Target: Fluoroacetyl-CoA-specific thioesterase-like domain-containing protein, sequence MSRLRPGLVGEVEAEVTEGMLAPGGRRVLSTPSMIGLMEGASTRAVDHLLPEGWLTVGYLVNVRHLAAAPLGSRVRARAELIEADGRRLVFRVEAWQGDKKLGEGIHERRIVELRRFLERAGGQ
Starting binder, a nanobody numbered sequentially from its first residue: QVQLVESGGGLVQAGGSLRLSCTASGRNVYKLPVAWFRQAPGKERDRVSAISGGGGSTWYHDSVKGRFTISRDNAKNTVYLQMNSLKPEDTAVYYCAATHVPFFGAASQYDYWGQGTQVTVSS

A model of the two together, with the target as the first chain:
């Protein structure tokens, strides 16, 4: 946990495939799929630094979807950790197709223990 | 550092079954999508099956649908590939791989790889 400092960066790349498309036949990357890439970038930035049995889970997504990316294009998401406060992590997130910004915003994650996360009895 | 370890490979007669296991150790990779790839001599690695991080979505290559079943036990940090009705053309080295990208994709998209386990199906 002490290894989690602002400035950590994670990135992922993916080709836009049929399962990632917006509804309505426009054949472009959907907002939920862009957000999924941003989450993947965020987990890549930090999860490998956590002790065994611990991971992060999504807590907040506040992003703008600024531009379309067509089926078959290569897109990249980047997450930078900008705040770490106990179990609370805040990321600046972006998504790109080459030099075209597709989206940007803030993503928050919480550090949790896997065993307790898998237990649902207390959530009733 | 994340390490994936495959097990369960071996020699089997056509029509037989094997169960492959992929266990992650080191840093936690729970909730990452996992795929099984296979590579026969002289061929590229092909995705055989994939499973989402939570286990709610699966994918199968057409050549294995109805014969192979992928599953996961996140408490044991393990992904399984049950292979039934094996054919000689299933002979390959099988690799498990994990990615931070939450969609199923080609081998180049995967961040972490196991060493592979040989599956040989005799006629």

Everything that follows, structures and outcomes alike, is computed rather than measured: a model judges each interface, and whether any of these designs binds in reality is unknown.

Problem: Does predicted binding survive the swaps His100Phe, Pro102Thr and Phe103Gly intact?

Solution: No, it is predicted to weaken greatly, so the starting design stays the parent sequence. All three residues sit in the binder's CDR3 loop. In the parent, His100 lies against the target's Gly40, Thr43 and Arg44, with hydrogen bonds to Thr43 and to the backbone of Arg44. Pro102 covers Gly36 and Leu37, while Phe103 reaches Met20, Ser33 and Leu37. The model finds no placement for the candidate that it trusts, so no new contacts can be read. A likely reason is that glycine has no side chain with which to replace the bulk of Phe103, though the three swaps can't be separated.

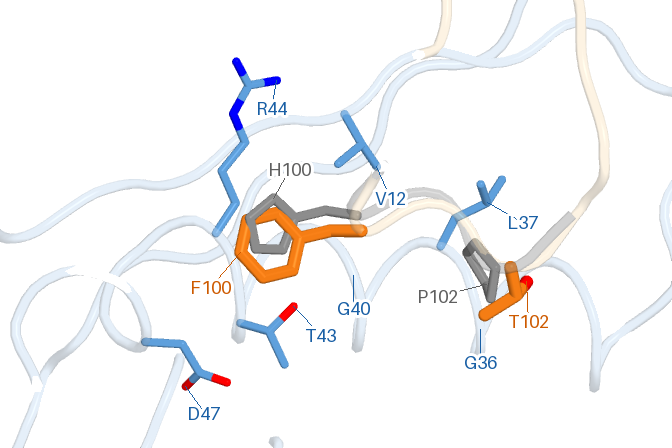
His100Phe and Pro102Thr, old side chains in gray and new ones in orange, laid onto the earlier pose beside target residues in blue, including Gly36, Leu37, Gly40, Thr43 and Arg44. Only one of the repeated predictions is pictured each time, with dashes for its possible hydrogen bonds; the text follows the consensus of the predictions, so the two can differ.

Problem: Is the Tyr30His, Phe103Leu variant predicted to bind the target more tightly than the parent sequence does?

Solution: No, much less tightly, by the model's reckoning, and the parent is unchanged. Tyr30, in the binder's CDR1 loop, rests on the target's Leu55, Leu114 and Phe117. Phe103 again covers Met20, Ser33 and Leu37. With both swaps in place, the model can't settle on a reliable pose. Histidine is more polar than tyrosine and leucine is smaller than phenylalanine, so both swaps probably suit these largely greasy surfaces less well. Which one does more harm is left open.

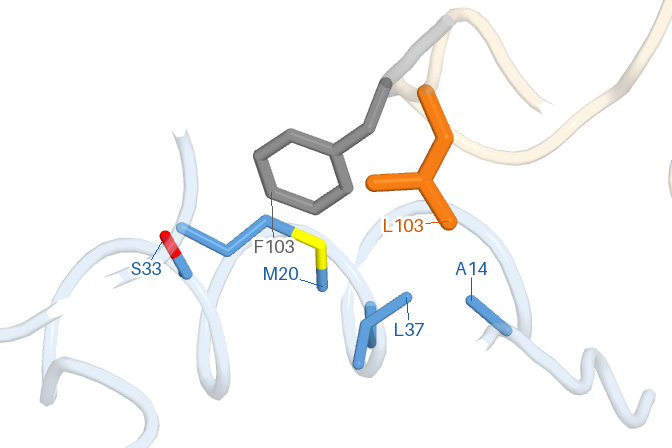
Phe103Leu laid onto the earlier pose, with the target's Ala14, Met20, Ser33 and Leu37.

Problem: Relative to the parent sequence, would Lys31Tyr with His100Tyr be expected to raise or lower binding to the target?

Solution: Raise it, most likely, and plainly so; this candidate becomes the new parent. In CDR1, Lys31 touched only the target's Leu55, whereas Tyr31 also reaches Leu114 and Phe117. In CDR3, Tyr100 keeps the contacts with Gly40, Thr43 and Arg44. It gives up histidine's hydrogen bonds there and gains contact and a hydrogen bond with Asp47. Nearby, the binder's Tyr30 moves from Leu55 to Gly53, with a hydrogen bond to that residue's backbone. An aromatic ring probably suits the greasy patch at position 31 better than a charged lysine, but the pair was tried together and can't share out the credit.

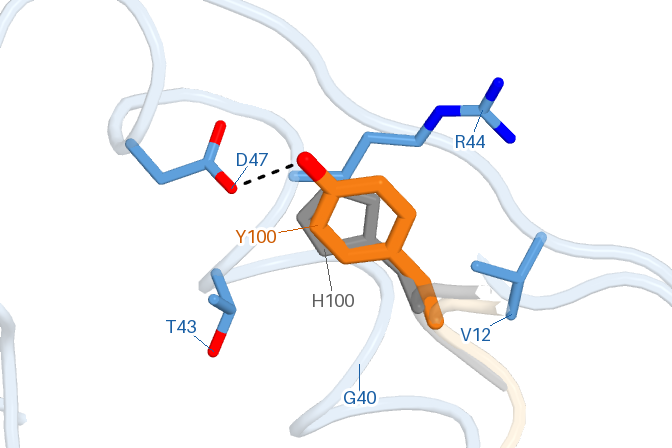
His100Tyr beside the target's Val12, Gly40, Thr43, Arg44 and Asp47.

Problem: Can Arg27Asn together with Phe103Ile be regarded as beneficial for predicted engagement of the target?

Solution: No, the pair is predicted to be strongly detrimental, and the parent stands. Arg27, in CDR1, packs against the target's His48, although it also sits near Arg3 of the target, a like charge. Phe103 holds its usual place over Met20, Ser33 and Leu37. The model offers no dependable pose for the candidate. Asparagine removes the awkward charge but is also much shorter, and isoleucine has no aromatic ring, so the likely cost is lost contact surface. The two effects remain entangled.

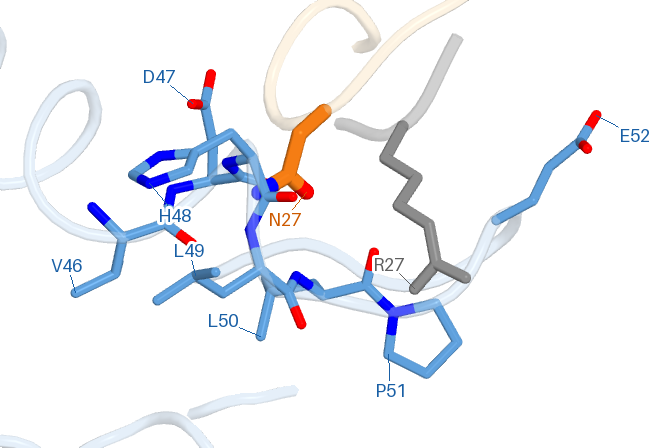
Arg27Asn laid onto the earlier pose, near the target's Asp47, His48, Leu50 and Glu52.

Problem: Does predicted binding survive Asn28Thr intact?

Solution: Yes, and it is predicted to improve, so Thr28 is carried forward. This is a single swap in CDR1, which means the gain belongs to it alone. The contacts, however, don't explain it. Asn28 packed on the target's Asp47 and Leu50, with side-chain hydrogen bonds to the backbone of both. Thr28 only grazes Asp47 and Glu52. On paper the binder loses contacts here, yet the model prefers the result. The safest reading is that those hydrogen bonds weren't essential to the predicted interface.

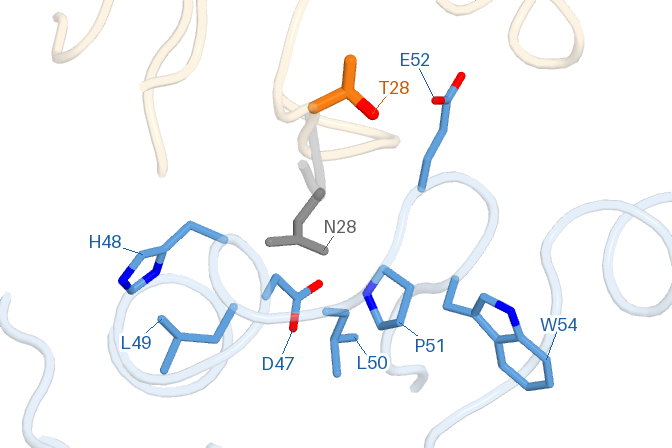
Asn28Thr beside the target's Asp47, Leu50, Glu52 and Trp54.

Problem: Is the variant with Val29Arg, Val101Lys and Gln109Phe expected to bind the target more tightly than the parent sequence does?

Solution: No, far less tightly, the model suggests, and nothing is carried forward. In the parent, Val29 of CDR1 packs on the target's Asp47 and His48. In CDR3, Val101 sits on Val12 and Gln109 on Ala14. The candidate has no pose the model trusts, so the fate of each contact is unknown. One plausible cost is Val101Lys, which puts a charged side chain where a greasy one met the greasy Val12. With three swaps at once, that stays a guess.

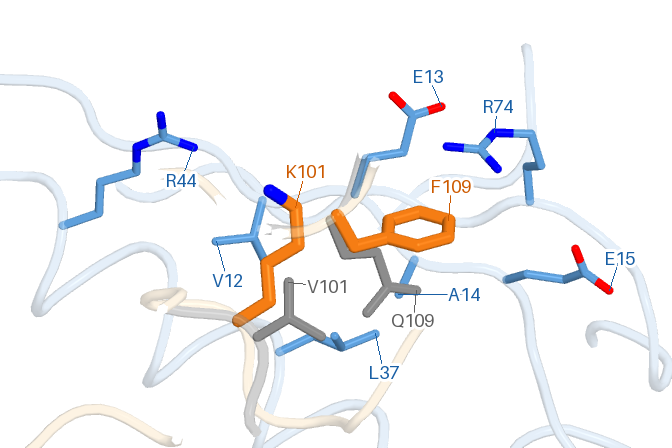
Val101Lys and Gln109Phe laid onto the earlier pose, with the target's Val12, Ala14, Glu15 and Arg44 among the residues drawn.

Problem: Relative to the parent sequence, would Arg27Lys plus Tyr31Asn be expected to raise or lower binding to the target?

Solution: Lower it, most likely, so the parent keeps its place. Both positions are in CDR1. Arg27 packed on the target's His48 and hydrogen-bonded to its backbone; Lys27 turns to Asp47 instead and forms a salt bridge. Tyr31 lay on Leu55 and Phe117; Asn31 keeps Leu55, loses Phe117 and picks up a hydrogen bond to the backbone of Thr56. Tyr30 even gains Phe117 and Leu118. The new polar contacts apparently don't repay what is lost, perhaps because asparagine offers far less greasy surface than tyrosine.

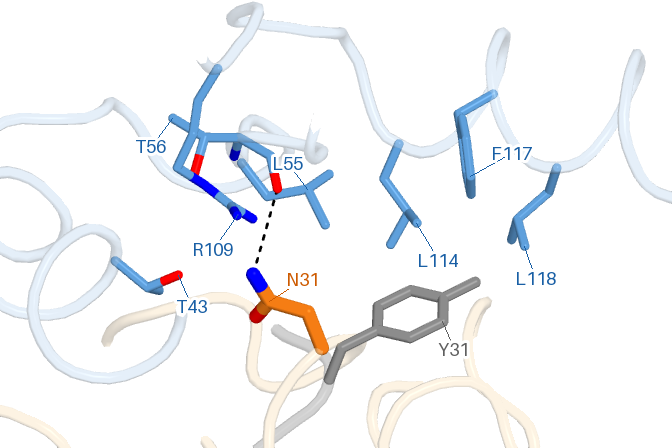
Tyr31Asn beside the target's Leu55, Thr56, Leu114, Phe117 and Leu118.

Problem: Can the set Arg27Phe, Val101Tyr and Asp111Gly be regarded as beneficial for predicted engagement of the target?

Solution: No, it is predicted to be severely detrimental, and the parent is kept. Arg27 holds the target's His48, Val101 sits on Val12, and Asp111, near the end of CDR3, forms a salt bridge with Arg44. The model has no confidence in where the altered binder would sit. Asp111Gly leaves no side chain to engage Arg44, which is a likely part of the loss. The other two swaps may matter just as much.

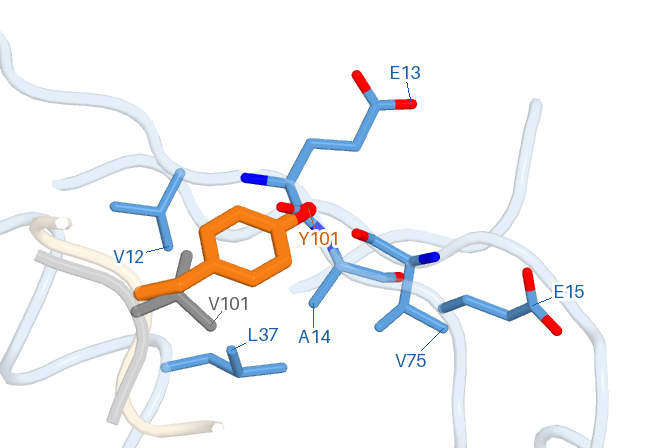
Val101Tyr laid onto the earlier pose, near the target's Val12, Ala14, Glu15 and Leu37.

Problem: Does predicted binding survive Tyr30Phe and Phe103Met intact?

Solution: No, it is predicted to weaken greatly, and the parent remains. Tyr30 now packs on the target's Gly53, Trp54, Leu55 and Leu114, with a hydrogen bond to the backbone of Gly53. Phe30 keeps only Leu114. Met103 finds no lasting contact in place of Met20, Ser33 and Leu37, the whole pose shifts, and the binder's Tyr31 loses Phe117. Phenylalanine has no hydroxyl with which to make tyrosine's hydrogen bond, a probable contributor, but this pair doesn't say how much position 103 adds.

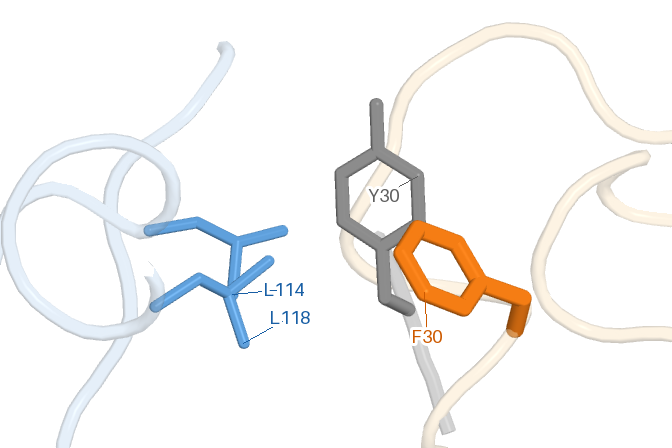
Tyr30Phe, with the old binder laid onto the new pose, near the target's Leu114 and Leu118.

Problem: Is the Phe103Leu, Gln109Ile variant predicted to bind the target more tightly than the parent sequence does?

Solution: No, less tightly, according to the model, so neither swap is kept. Leu103 stays on the target's Ser33 and Leu37 and adds Gly36, but loses Met20. Ile109 remains on Ala14, and its backbone hydrogen-bonds to Arg44. The pose shifts, bringing Arg27 new hydrogen bonds to the backbones of Leu50 and Trp54, and Thr28 a contact with Leu114. These gains evidently don't compensate. Leucine's smaller, non-aromatic side chain may fill the space at position 103 less well.

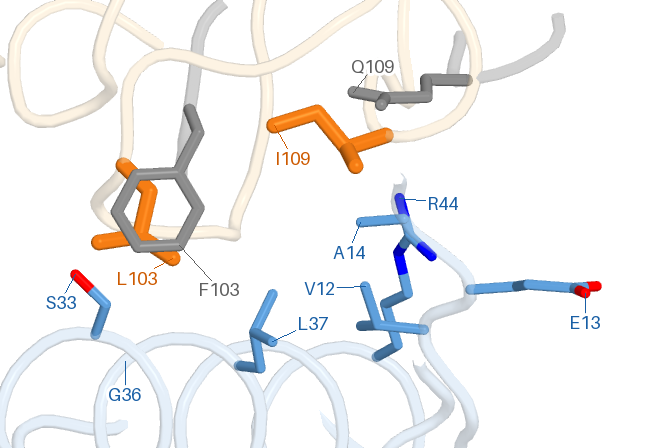
Phe103Leu and Gln109Ile beside the target's Ala14, Ser33, Gly36, Leu37 and Arg44.

Problem: Relative to the parent sequence, would Tyr30Ser, Val101Ile and Phe103Val be expected to raise or lower binding to the target?

Solution: Lower it, most likely, and by a wide margin; the parent carries on. Ser30 retains only Leu114 of the target, losing Gly53, Trp54 and Leu55. Val103 retains only Met20, losing Ser33 and Leu37. Ile101 still packs on Val12, as valine did. Arg27 gains hydrogen bonds to the backbones of Asp47 and Leu50, and Tyr31 gains Leu118, yet the prediction still falls. The simplest inference is that two aromatic residues have been replaced by side chains too small to cover the same surface.

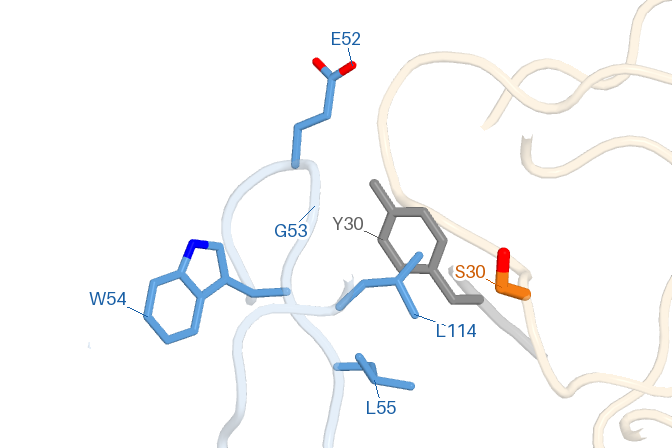
Tyr30Ser beside the target's Gly53, Trp54, Leu55 and Leu114.

Problem: Can Tyr30Ala combined with Tyr100Ile be regarded as beneficial for predicted engagement of the target?

Solution: No, the combination is predicted to be highly detrimental, and the parent is untouched. Tyr30 spans the target's Gly53, Trp54, Leu55 and Leu114 from CDR1, while Tyr100 packs on Gly40, Thr43 and Arg44 from CDR3. No convincing pose emerges once both are replaced. Neither alanine nor isoleucine has an aromatic ring or a side chain able to hydrogen-bond, so both anchors probably suffer, in unknown proportion.

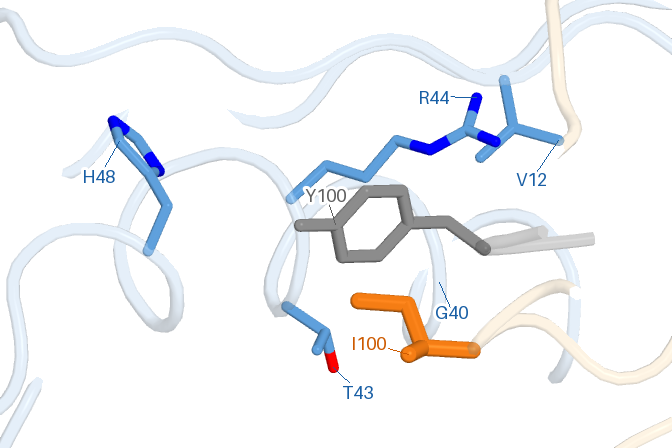
Tyr100Ile beside the target's Gly40, Thr43, Arg44 and His48.

Problem: Does predicted binding survive Tyr31Ser intact?

Solution: No, it is predicted to weaken, and Tyr31 stays in the parent. Here the swap stands alone, so the loss is its own. Tyr31 packs on the target's Leu55 and Phe117; Ser31 only brushes Leu55. Serine is small and polar, which likely makes it a poor substitute for a broad aromatic ring on this greasy patch, at least with the rest of the parent unchanged.

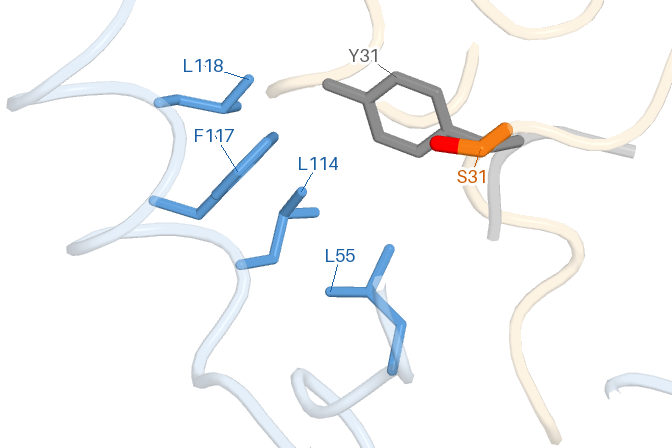
Tyr31Ser beside the target's Leu55, Leu114, Phe117 and Leu118.

Problem: Is the Tyr30Phe variant, with no other change, expected to bind the target more tightly than the parent sequence does?

Solution: No, much less tightly, the model predicts, and Tyr30 is retained. This candidate isolates one small difference, since phenylalanine is tyrosine without its hydroxyl. Tyr30's hydrogen bond to the backbone of Gly53 goes, as does its packing on Gly53, Trp54, Leu55 and Leu114. Phe30 makes no steady contact, the pose shifts, and Tyr31 loses Phe117. The hydroxyl therefore seems to matter to this predicted pose, beyond the ring that carries it.

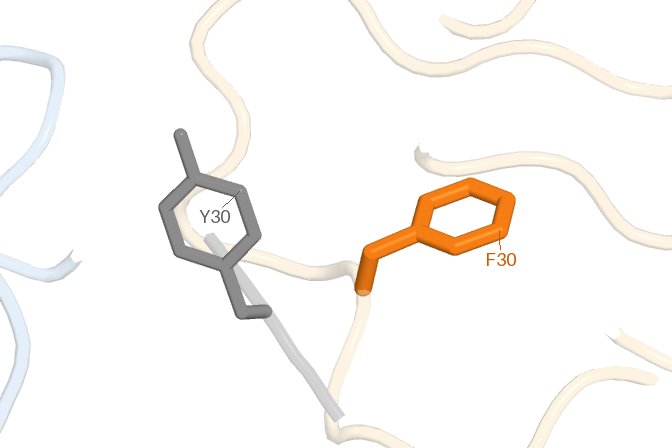
Tyr30Phe, with the old binder laid onto the new pose and no target residue close enough to be drawn.

Problem: Relative to the parent sequence, would Arg27Tyr, Thr28Ile and Tyr100Phe be expected to raise or lower binding to the target?

Solution: Lower it, most likely, and heavily, so the parent is unchanged. Arg27's packing on the target's His48 and hydrogen bond to its backbone vanish, and Tyr27 makes no steady contact. Ile28 merely grazes Trp54, where Thr28 grazed Asp47 and Glu52. Phe100 keeps the packing on Gly40, Thr43 and Arg44, while Tyr31 loses Phe117. The clearest visible loss is at position 27, where an uncharged ring replaces arginine, but the trio doesn't prove that this is the cause.

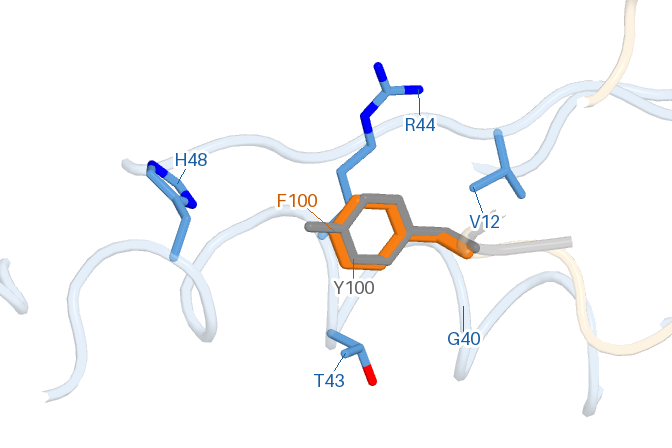
Tyr100Phe beside the target's Val12, Gly40, Thr43, Arg44 and His48.

Problem: Can Tyr31Ser, Pro33Thr and Asp111His, taken together, be regarded as beneficial for predicted engagement of the target?

Solution: Yes, the set is predicted to be beneficial, and it becomes the new parent. Ser31 barely meets the target's Leu55 and Thr56, and position 33 in CDR1 has no steady contact before or after. His111 packs on Arg44 in place of aspartate's salt bridge. Elsewhere, Arg27 gains a salt bridge with Asp47, and Tyr30 gains Phe117. That pairing of opposite charges may help offset what is lost. Since Tyr31Ser alone was predicted to weaken binding, the benefit depends on its company, but whether Pro33Thr, Asp111His or both supply it is unresolved.

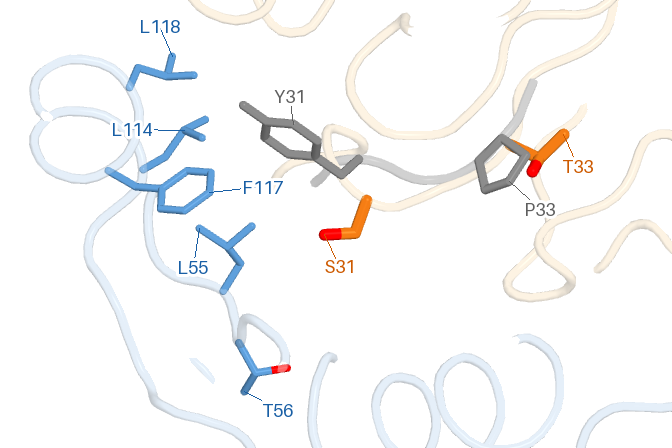
Tyr31Ser and Pro33Thr beside the target's Leu55, Thr56, Leu114, Phe117 and Leu118.

That candidate is the best of the series, predicted to bind far better than the starting design. It differs from the start by Asn28Thr, Lys31Ser, Pro33Thr, His100Tyr and Asp111His: QVQLVESGGGLVQAGGSLRLSCTASGRTVYSLTVAWFRQAPGKERDRVSAISGGGGSTWYHDSVKGRFTISRDNAKNTVYLQMNSLKPEDTAVYYCAATYVPFFGAASQYHYWGQGTQVTVSS

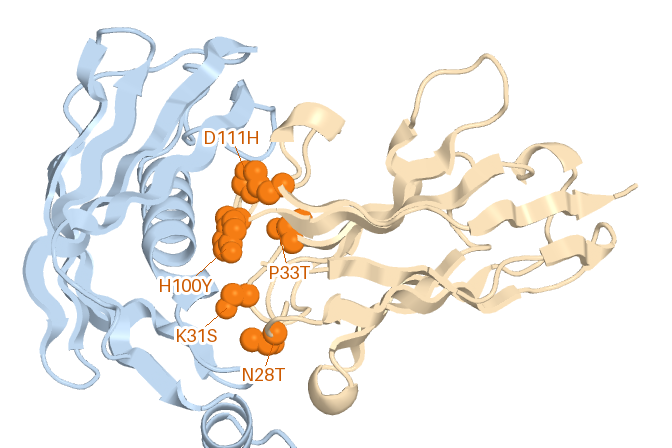
The whole final complex, with the target in pale blue, the binder in pale orange and the side chains that differ from the start as orange spheres.

What does this target want from a binder? The predictions favor aromatic anchors on its greasy patches. Position 30 should be tyrosine, facing Leu55, Leu114, Phe117 and Leu118; even phenylalanine alone costs a great deal. Position 103 favors phenylalanine over Met20, Ser33 and Leu37. Glycine, leucine, isoleucine, methionine and valine all accompanied losses there, though never alone. Tyrosine looks best at position 100, near Thr43, Arg44 and Asp47, with the same caution.

Around these anchors, the predictions favor arginine at 27, where it can pair with Asp47, and small, greasy Val101 against Val12. Pro102 on Gly36 and Leu37 and Gln109 by Ala14 are best left alone, since their replacements appeared only in weaker combinations. Position 111 needs a side chain that can engage Arg44: aspartate and histidine both serve, while glycine came with a heavy loss. Threonine is favored at 28 for reasons the contacts don't show. Position 31 depends on context, with tyrosine better than serine in one background and serine acceptable in another. Above all, avoid shrinking the aromatic anchors or counting on new polar contacts to make up for them.